Interviewer: A tryptophan on one of the target's helices stands out at this site, with a nanobody phenylalanine resting against it. The target is a HigA-family addiction module antidote protein from Desulfobulbales, possibly just one domain of it.

Target sequence: MGAMHNPPHPGEIIKEDVLEAEGISVTEASRQLGVSRVTLSRLLNGKSGISVDMALRLSQWLGTTPELWLRMQDSCDLWQAGKTKRPKVKPLQSRETTSSPS

Starting nanobody: QVQLVESGGGLVQAGGTLKLSCAASGSISDIYKMAWYRQAPGKQRELVASIFGGRVTRYADSVKGRFTISKDNAENTLYLRMNSLKPEDTAVYYCKAKTMEYGEVLDYWGQGTQVTVSS

Structure prediction before any mutation:
């Protein structure tokens, strides 16, 4: 519904709206989140997605719902996957429809 | 899908205090960032303060130390407490909410509330 947009990767939102806004380093953010710096850096650079565990940590840290983060991840994944061609899949055909031709 | 209604504006003497409110309703679980903007006559609308989630705040340099943004998640209400008001703070103040809905970042705006600071 609405116009198609390139949704931001959740890592970009965290980098810009949290780390840059608060002036805190990746090292300090990873310490506060209780994850390795490598884990957080991969997320911030779009090299990994948000796991359920990370969504729960971010929600406590930032005062969001964990579902917010998971929905952002899904939106990014669907947009990226839509750039790749796929074999066409026909709609499921109802048995009642096929037995009652119009 | 998100409705924003501002209140609390009015006329105040320089040095005075006002507290603006913005009540959010509708699909509010999708809101991840809220902000106050203002627009003075003949000027462009400008960011005053923002809050990401419930905790990460930013302020325009012109209001730092005088204004405080906060959010009551239980009542889904955004606040702007404005202290030490100056005539240059005179503007229509707008509440803004950002959502992520099915792969779209959407902006919602309130109708605005007038703040007038007399010298």
């Amino acid at each position: 519904m609405g116009a198609m947009h390139n949704p931001p990767h959740p890592g970009e939102i965290i980098k810009e709206d949290v780390l840059e806004a608060e002036g805190i380093s990746v090292t300090e953010a990873s310490r506060q989140l209780g994850v390795s710096r490598v884990t957080l850096s991969r997320l911030l650079n779009g090299k990994s997605g948000i796991s359920v565990d990370m969504a729960l940590r971010l929600s406590q840290w930032l005062g969001t719902t964990p579902e917010l983060w998971l929905r952002m991840q899904d939106s990014c994944d669907l947009w990226q996957a839509g750039k790749t061609k796929r074999p066409k899949v026909k709609p499921l055909q109802s048995r009642e429809t096929t037995s009652s031709p119009s | 899908q998100v409705q924003l209604v501002e209140s609390g504006g009015g006329l105040v003497q320089a040095g005075g205090t006002l507290k603006l409110s913005c009540a959010a309703s509708g699909s509010i679980s999708d809101i991840y960032k809220m902000a106050w903007y203002r627009q003075a006559p003949g000027k462009q609308r400008e960011l005053v303060a923002s809050i990401f989630g419930g905790r990460v705040t930013r302020y325009a340099d012109s209001v730092k130390g005088r204004f405080t943004i906060s959010k009551d998640n239980a009542e889904n209400t955004l606040y702007l407490r404005m202290n030490s008001l100056k005539p240059e703070d005179t503007a229509v103040y707008y509440c803004k909410a950002k959502t992520m809905e099915y792969g779209e970042v959407l902006d919602y705006w309130g109708q605005g509330t007038q703040v007038t600071v007399s010298s």

How do they meet?

Designer: Numbering each chain sequentially, that tryptophan is W69. With I13, D17 and V18, it receives the binder's F52 in CDR2. CDR1 meets target D17, L68, R71 and M72, while CDR3 reaches H5, P8, M72 and S75. All structures and binding effects here are computed predictions, not measurements, and may be mistaken.

Interviewer: What does the binder mutation G54S do in CDR2?

Designer: It outperforms the starting design in silico and becomes the current lead. Serine keeps glycine's backbone hydrogen bond with target L62 and adds one with G63. Binder framework residue N73 also bonds to G63, while binder R55 releases the backbone of Q60 and W61. Since the new bonds at position 54 involve backbone, serine may help by settling the loop's shape.

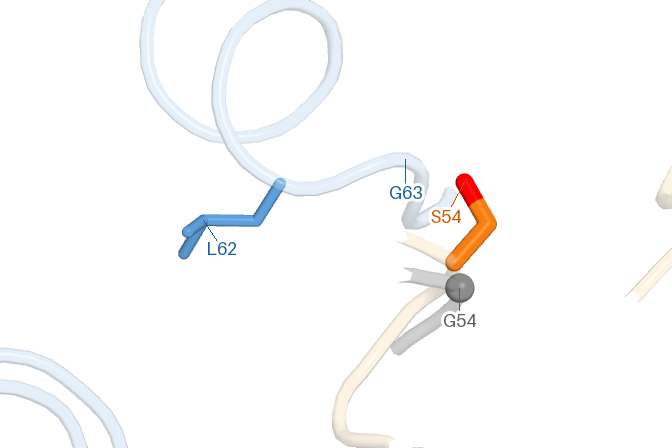
G54S beside target L62 and G63, with the old side chain gray, the new one orange and target residues blue. These views use one predicted model apiece and draw its polar contacts as dashes; the text counts only contacts that most of the models share.

Interviewer: And R58F, also in CDR2?

Designer: It is level with the current lead by the score, so it is not kept. Arginine leans on target A21, whereas phenylalanine finds no lasting partner. That contact appears to contribute little.

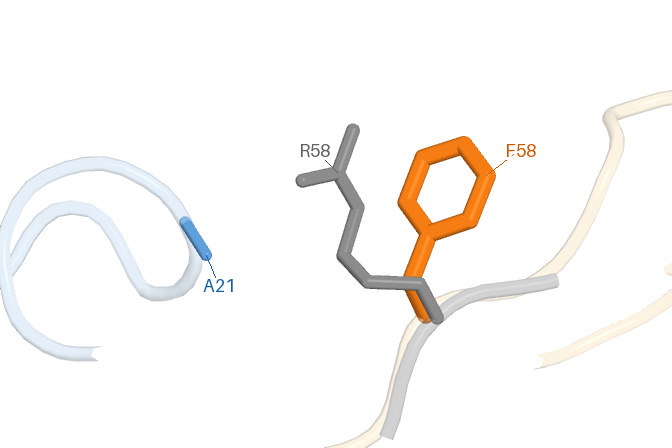
R58F with target A21.

Interviewer: What about S29T/E104A, in CDR1 and CDR3?

Designer: The variant is expected to bind about as well, and the current lead stays. Serine grazes target T65 and R71, and threonine grazes only R71. Alanine gives up glutamate's contact with target H5. Both side chains seem peripheral.

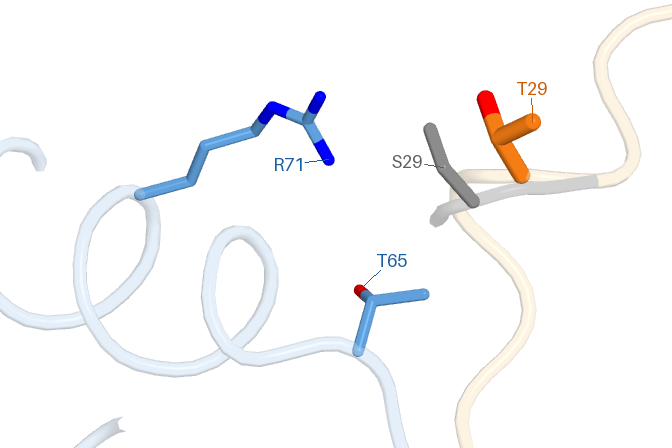
S29T near target T65 and R71.

Interviewer: How does K33R/F52L fare, in CDR1 and CDR2?

Designer: It is far inferior by the score and is dropped. Arginine preserves lysine's salt bridge with target D17. But where phenylalanine covers target I13, D17, V18, L62 and W69, leucine retains only W69. Binder G103 also loses its hydrogen bond to S75. Leucine probably underfills this largely hydrophobic patch, though the arginine could share the blame.

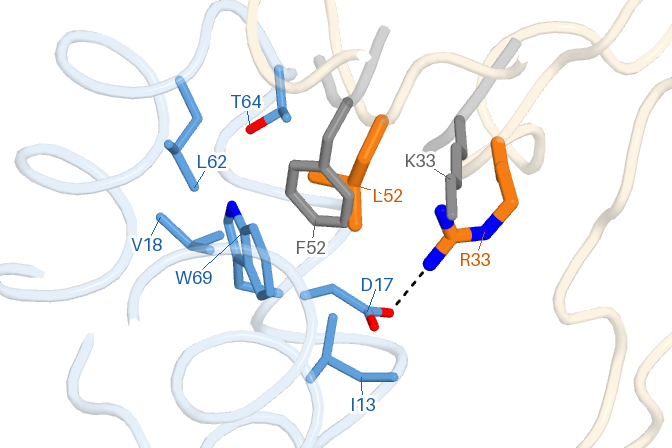
K33R/F52L with target I13, D17, V18, L62 and W69.

Interviewer: What happens with G53W/G103V, in CDR2 and CDR3?

Designer: It underperforms badly in silico and is discarded. G53 only skims target L62, G63 and T64. Tryptophan bonds to the G63 backbone and presses against T64 and L68, while valine keeps the bond to S75 and adds contact with L78. However, the nanobody repositions. Its R55 and R58 find new polar partners, but S54 and N73 lose their bonds to the target's L62–G63 backbone. The added bulk may not fit the original arrangement.

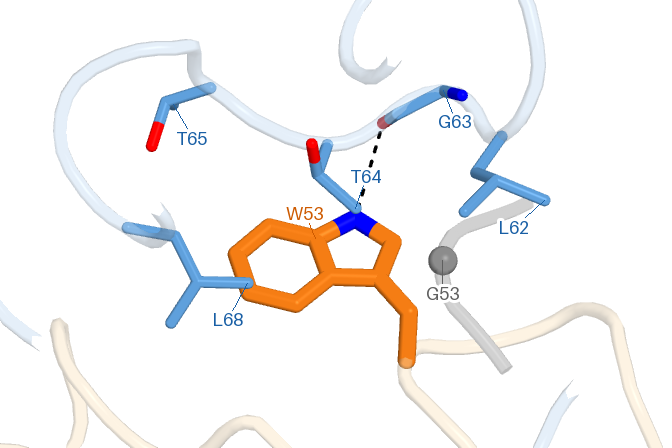
G53W beside target L62, G63, T64 and L68.

Interviewer: And F52Y/G103S?

Designer: This is expected to be a much weaker binder, so the current lead stands. Tyrosine stays against target I13, D17 and V18 but loses L62 and W69. Serine at 103 bonds to the S75 backbone and touches W79. Tyrosine's hydroxyl may be hard to accommodate in such oily surroundings, although the pair does not isolate it.

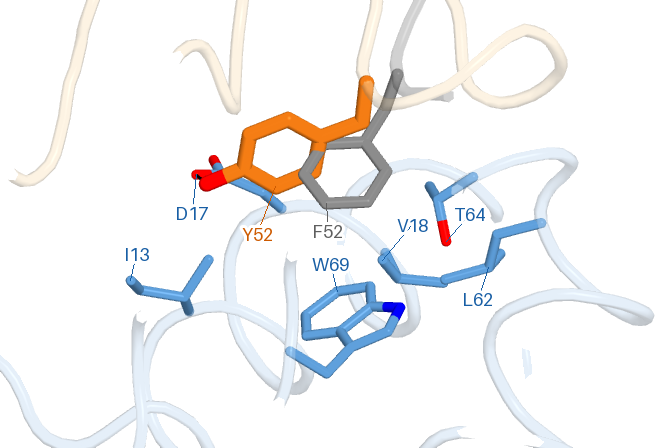
F52Y among target I13, D17, V18, L62 and W69.

Interviewer: What comes of R55I/M100F, in CDR2 and CDR3?

Designer: It is superior by the score and becomes the current lead. Isoleucine still lies against target L62, without arginine's backbone bond there. Methionine at 100 touches target P8 and M72; phenylalanine extends that to P7, R71 and S75 and makes a backbone hydrogen bond to R71. Binder G103 loses its bond to S75. A flat ring suits proline surfaces, and isoleucine suits a leucine neighbor, so either mutation could be responsible.

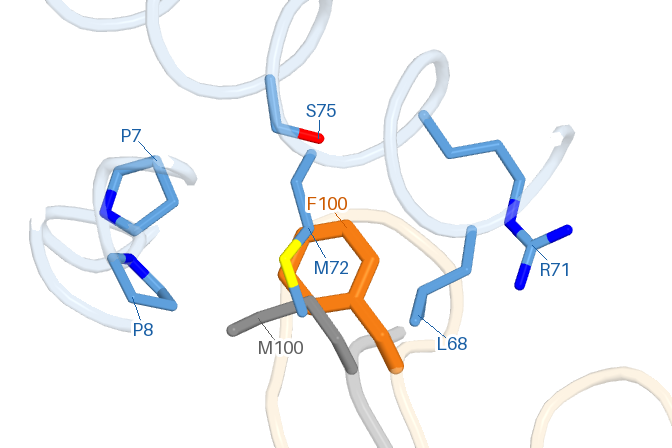
M100F with target P7, P8, R71, M72 and S75.

Interviewer: How about D30P/F52Y, in CDR1 and CDR2?

Designer: By the score it is greatly inferior, and it is set aside. Proline trades aspartate's salt bridge with target R71 for simple contact. Tyrosine holds only I13 and W69, losing D17, V18 and L62. Binder K33 loses its salt bridge with D17, and V105 leaves P8. Tyrosine again seems to sit poorly, though proline may also constrain CDR1.

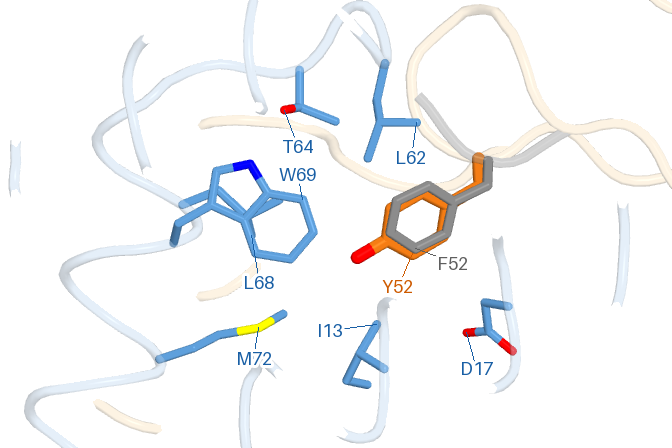
F52Y with target I13, D17, L62 and W69.

Interviewer: And Y32M/I55W, in the same loops?

Designer: It matches the current lead in silico and is not adopted. Methionine keeps tyrosine's contacts with target L68 and M72. Tryptophan spreads beyond L62 to W61 and G63, bonding to the W61 backbone. Both positions seem to tolerate another hydrophobic side chain, but the wider contact brings no net gain.

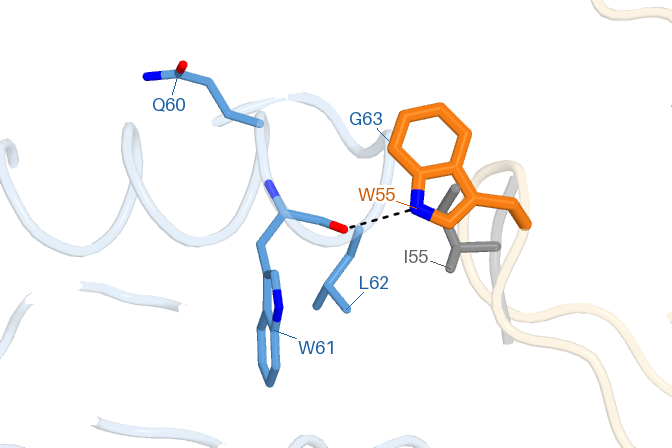
I55W beside target W61, L62 and G63.

Interviewer: What does Y32D/F52Y give?

Designer: A variant expected to be a far weaker binder, which is dropped. No reliable binding arrangement emerges, so its contacts cannot be read. Aspartate would put a charge against target L68 and M72, plausibly compounding any cost of tyrosine at 52.

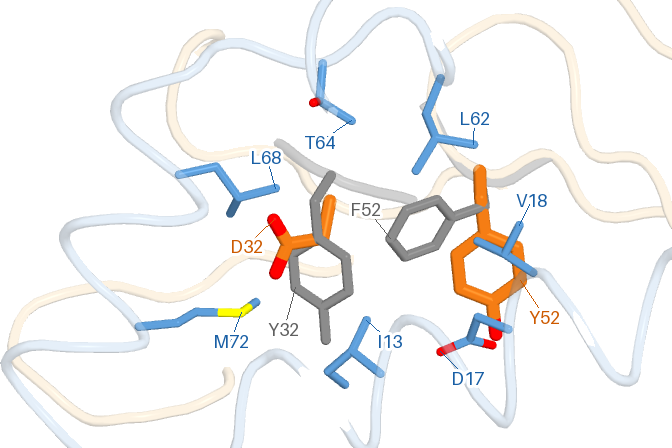
Y32D/F52Y laid onto the earlier design's pose, near target I13, V18, L68 and M72.

Interviewer: What about V56P/L106Y, in CDR2 and CDR3?

Designer: It underperforms in silico and is not kept. Valine rests against target V18 and E22, while proline merely brushes E22. Binder F52 gains T64, but S54 loses its backbone bond with G63. Neither residue at 106 engages the target consistently. Proline may disturb CDR2, though an indirect effect from 106 remains possible.

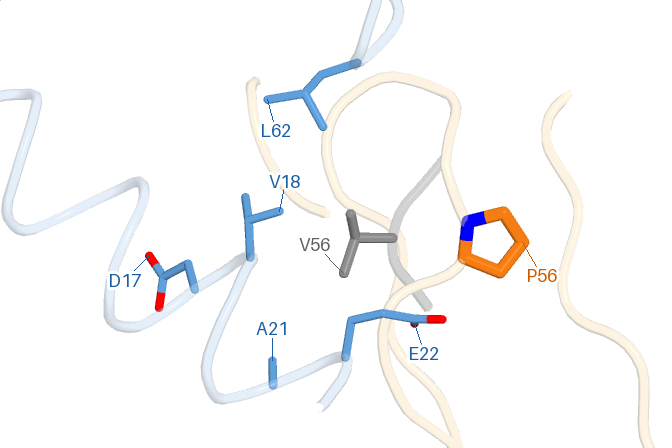
V56P with target V18, A21 and E22.

Interviewer: And V56I on its own?

Designer: It is inferior by the score, so valine stays. Isoleucine keeps target V18 and E22 and adds L62. Those contacts do not explain the decline; perhaps the space suits valine so closely that another carbon crowds it.

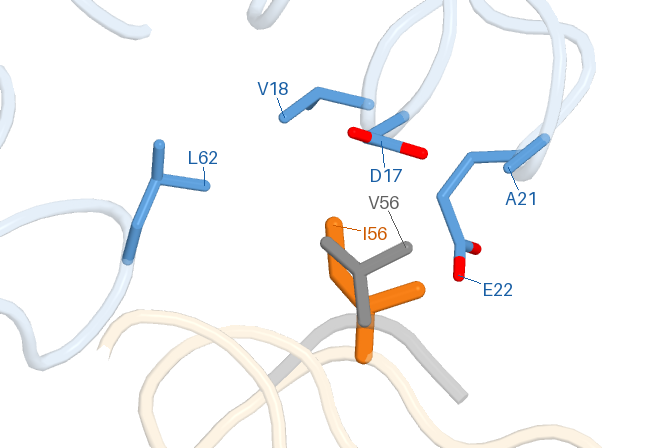
V56I with target V18, E22 and L62.

Interviewer: How does F100I/E104R do, both in CDR3?

Designer: It ties in silico, leaving the current lead in place. Isoleucine keeps only target M72 from phenylalanine's broad footprint, and arginine loses the contact glutamate now makes with target M1. Binder Y32 leaves M72, while G103 regains its bond to S75. That bond may partly compensate, and the ring at 100 appears replaceable.

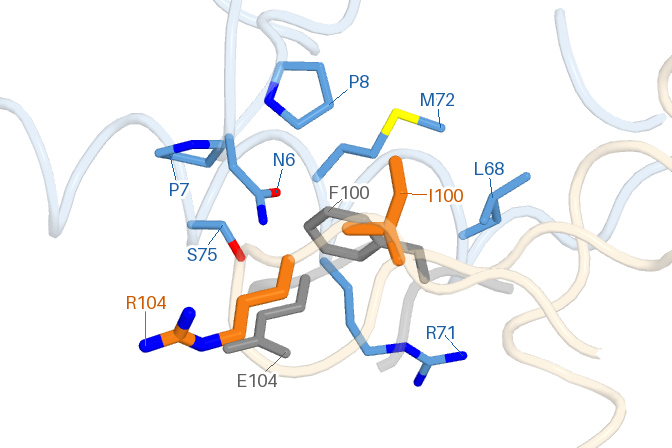
F100I/E104R near target P7, P8, R71, M72 and S75.

Interviewer: What happens with V56Y/L106P?

Designer: It is expected to be a considerably weaker binder and is discarded. Tyrosine retains target V18 and E22 and reaches I24, while position 106 still has no stable partner. Contacts increase elsewhere too, so they offer no explanation. Crowding at 56 would fit the isoleucine result, but proline might also distort CDR3.

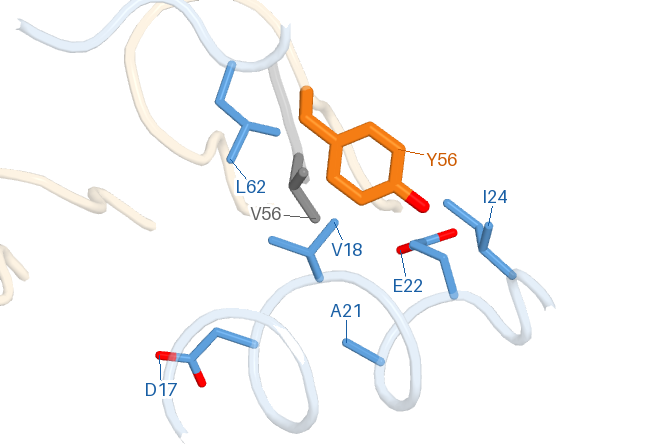
V56Y with target V18, E22 and I24.

Interviewer: And I55L/F100V?

Designer: The score finds it inferior, and the current lead remains. Leucine adds contact with target G63 and a backbone bond with L62. Valine at 100 keeps P8 and M72 but loses P7, R71 and S75. Binder V56 also comes away from target V18, despite new contacts from S29, Y32 and S54. Valine may be too small at 100, or leucine may unsettle its neighbor in CDR2.

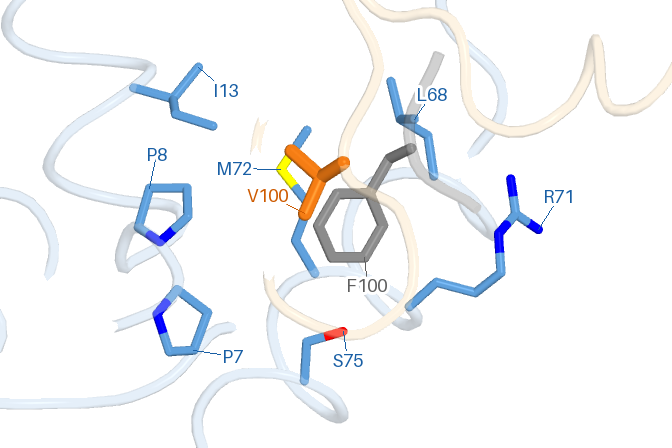
F100V with target P7, P8, R71, M72 and S75.

Interviewer: What about I28T/D30L, both in CDR1?

Designer: It is expected to be a stronger binder and takes over as the current lead. Neither residue at 28 holds onto the target. Leucine replaces aspartate's salt bridge to target R71 with packing against E67 and R71, and binder S29 gains a backbone hydrogen bond to T65. Those charged target residues have carbon stems that leucine can cover, and removing aspartate may relieve repulsion from E67. Threonine could also contribute indirectly.

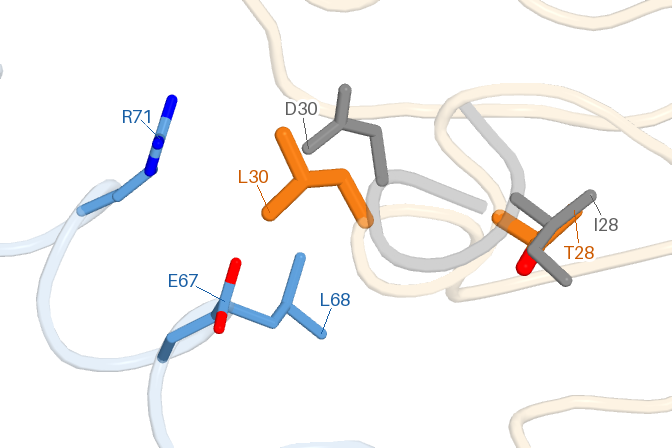
I28T/D30L near target E67, L68 and R71.

Interviewer: And L30M/F100L?

Designer: In silico it performs about the same, so it is not carried forward. Methionine keeps target E67 and R71 and adds L68. Leucine at 100 retains R71 and M72 but loses P7, P8 and S75, and binder Y32 leaves M72. Either both swaps are tolerated or their effects offset each other.

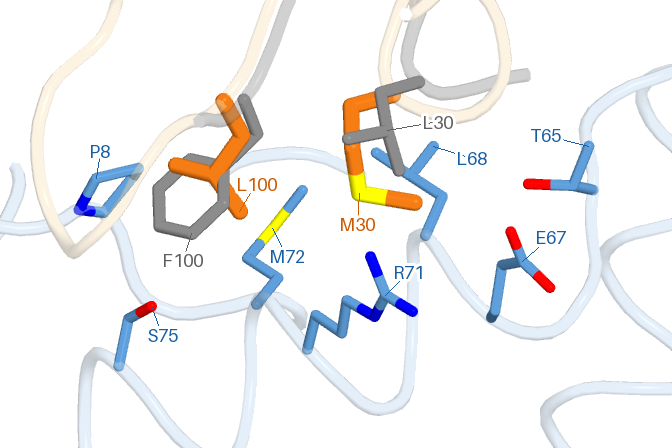
L30M/F100L with target P8, E67, L68, R71 and M72.

Interviewer: Which design is best overall?

Designer: The one carrying I28T/D30L/G54S/R55I/M100F. It far outperforms the start in silico, with a confidently predicted interface.

Final sequence: QVQLVESGGGLVQAGGTLKLSCAASGSTSLIYKMAWYRQAPGKQRELVASIFGSIVTRYADSVKGRFTISKDNAENTLYLRMNSLKPEDTAVYYCKAKTFEYGEVLDYWGQGTQVTVSS

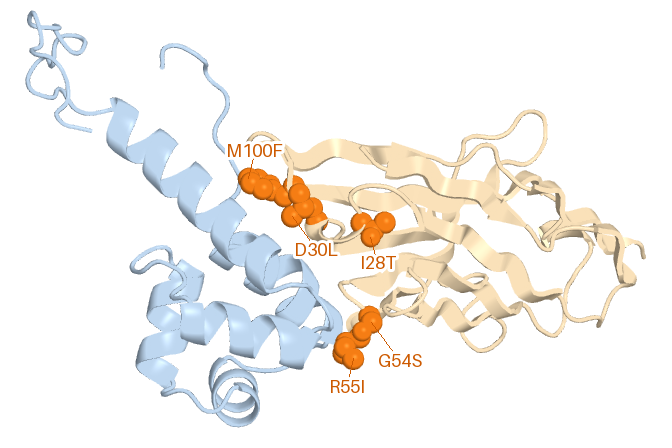
The final complex, with the target pale blue, the binder pale orange and side chains that differ from the start as orange spheres.

Interviewer: What does this target want from a binder?

Designer: The predictions favor phenylalanine at binder position 52, covering the target patch around I13, V18, L62 and W69. Every variant replacing it fares far worse, though each carries another mutation. They also favor serine at 54 along the target's L62–G63 backbone, and valine at 56 against V18 and E22.

Around that center, the best design pairs K33 with target D17 and supplies hydrophobic side chains: leucine or methionine at 30 against E67 and R71, tyrosine or methionine at 32 against L68, and isoleucine or tryptophan at 55 against L62. At 100, phenylalanine spans the target's prolines and M72, though variants with isoleucine or leucine keep pace. Positions 58 and 104 seem permissive.

The predictions argue against enlarging 56. Less certainly, since these come in pairs, they disfavor leucine or tyrosine at 52, bulk at 53, aspartate at 32, proline at 56 and valine at 100. Here, the fit of a side chain appears to matter more than how many target residues it touches.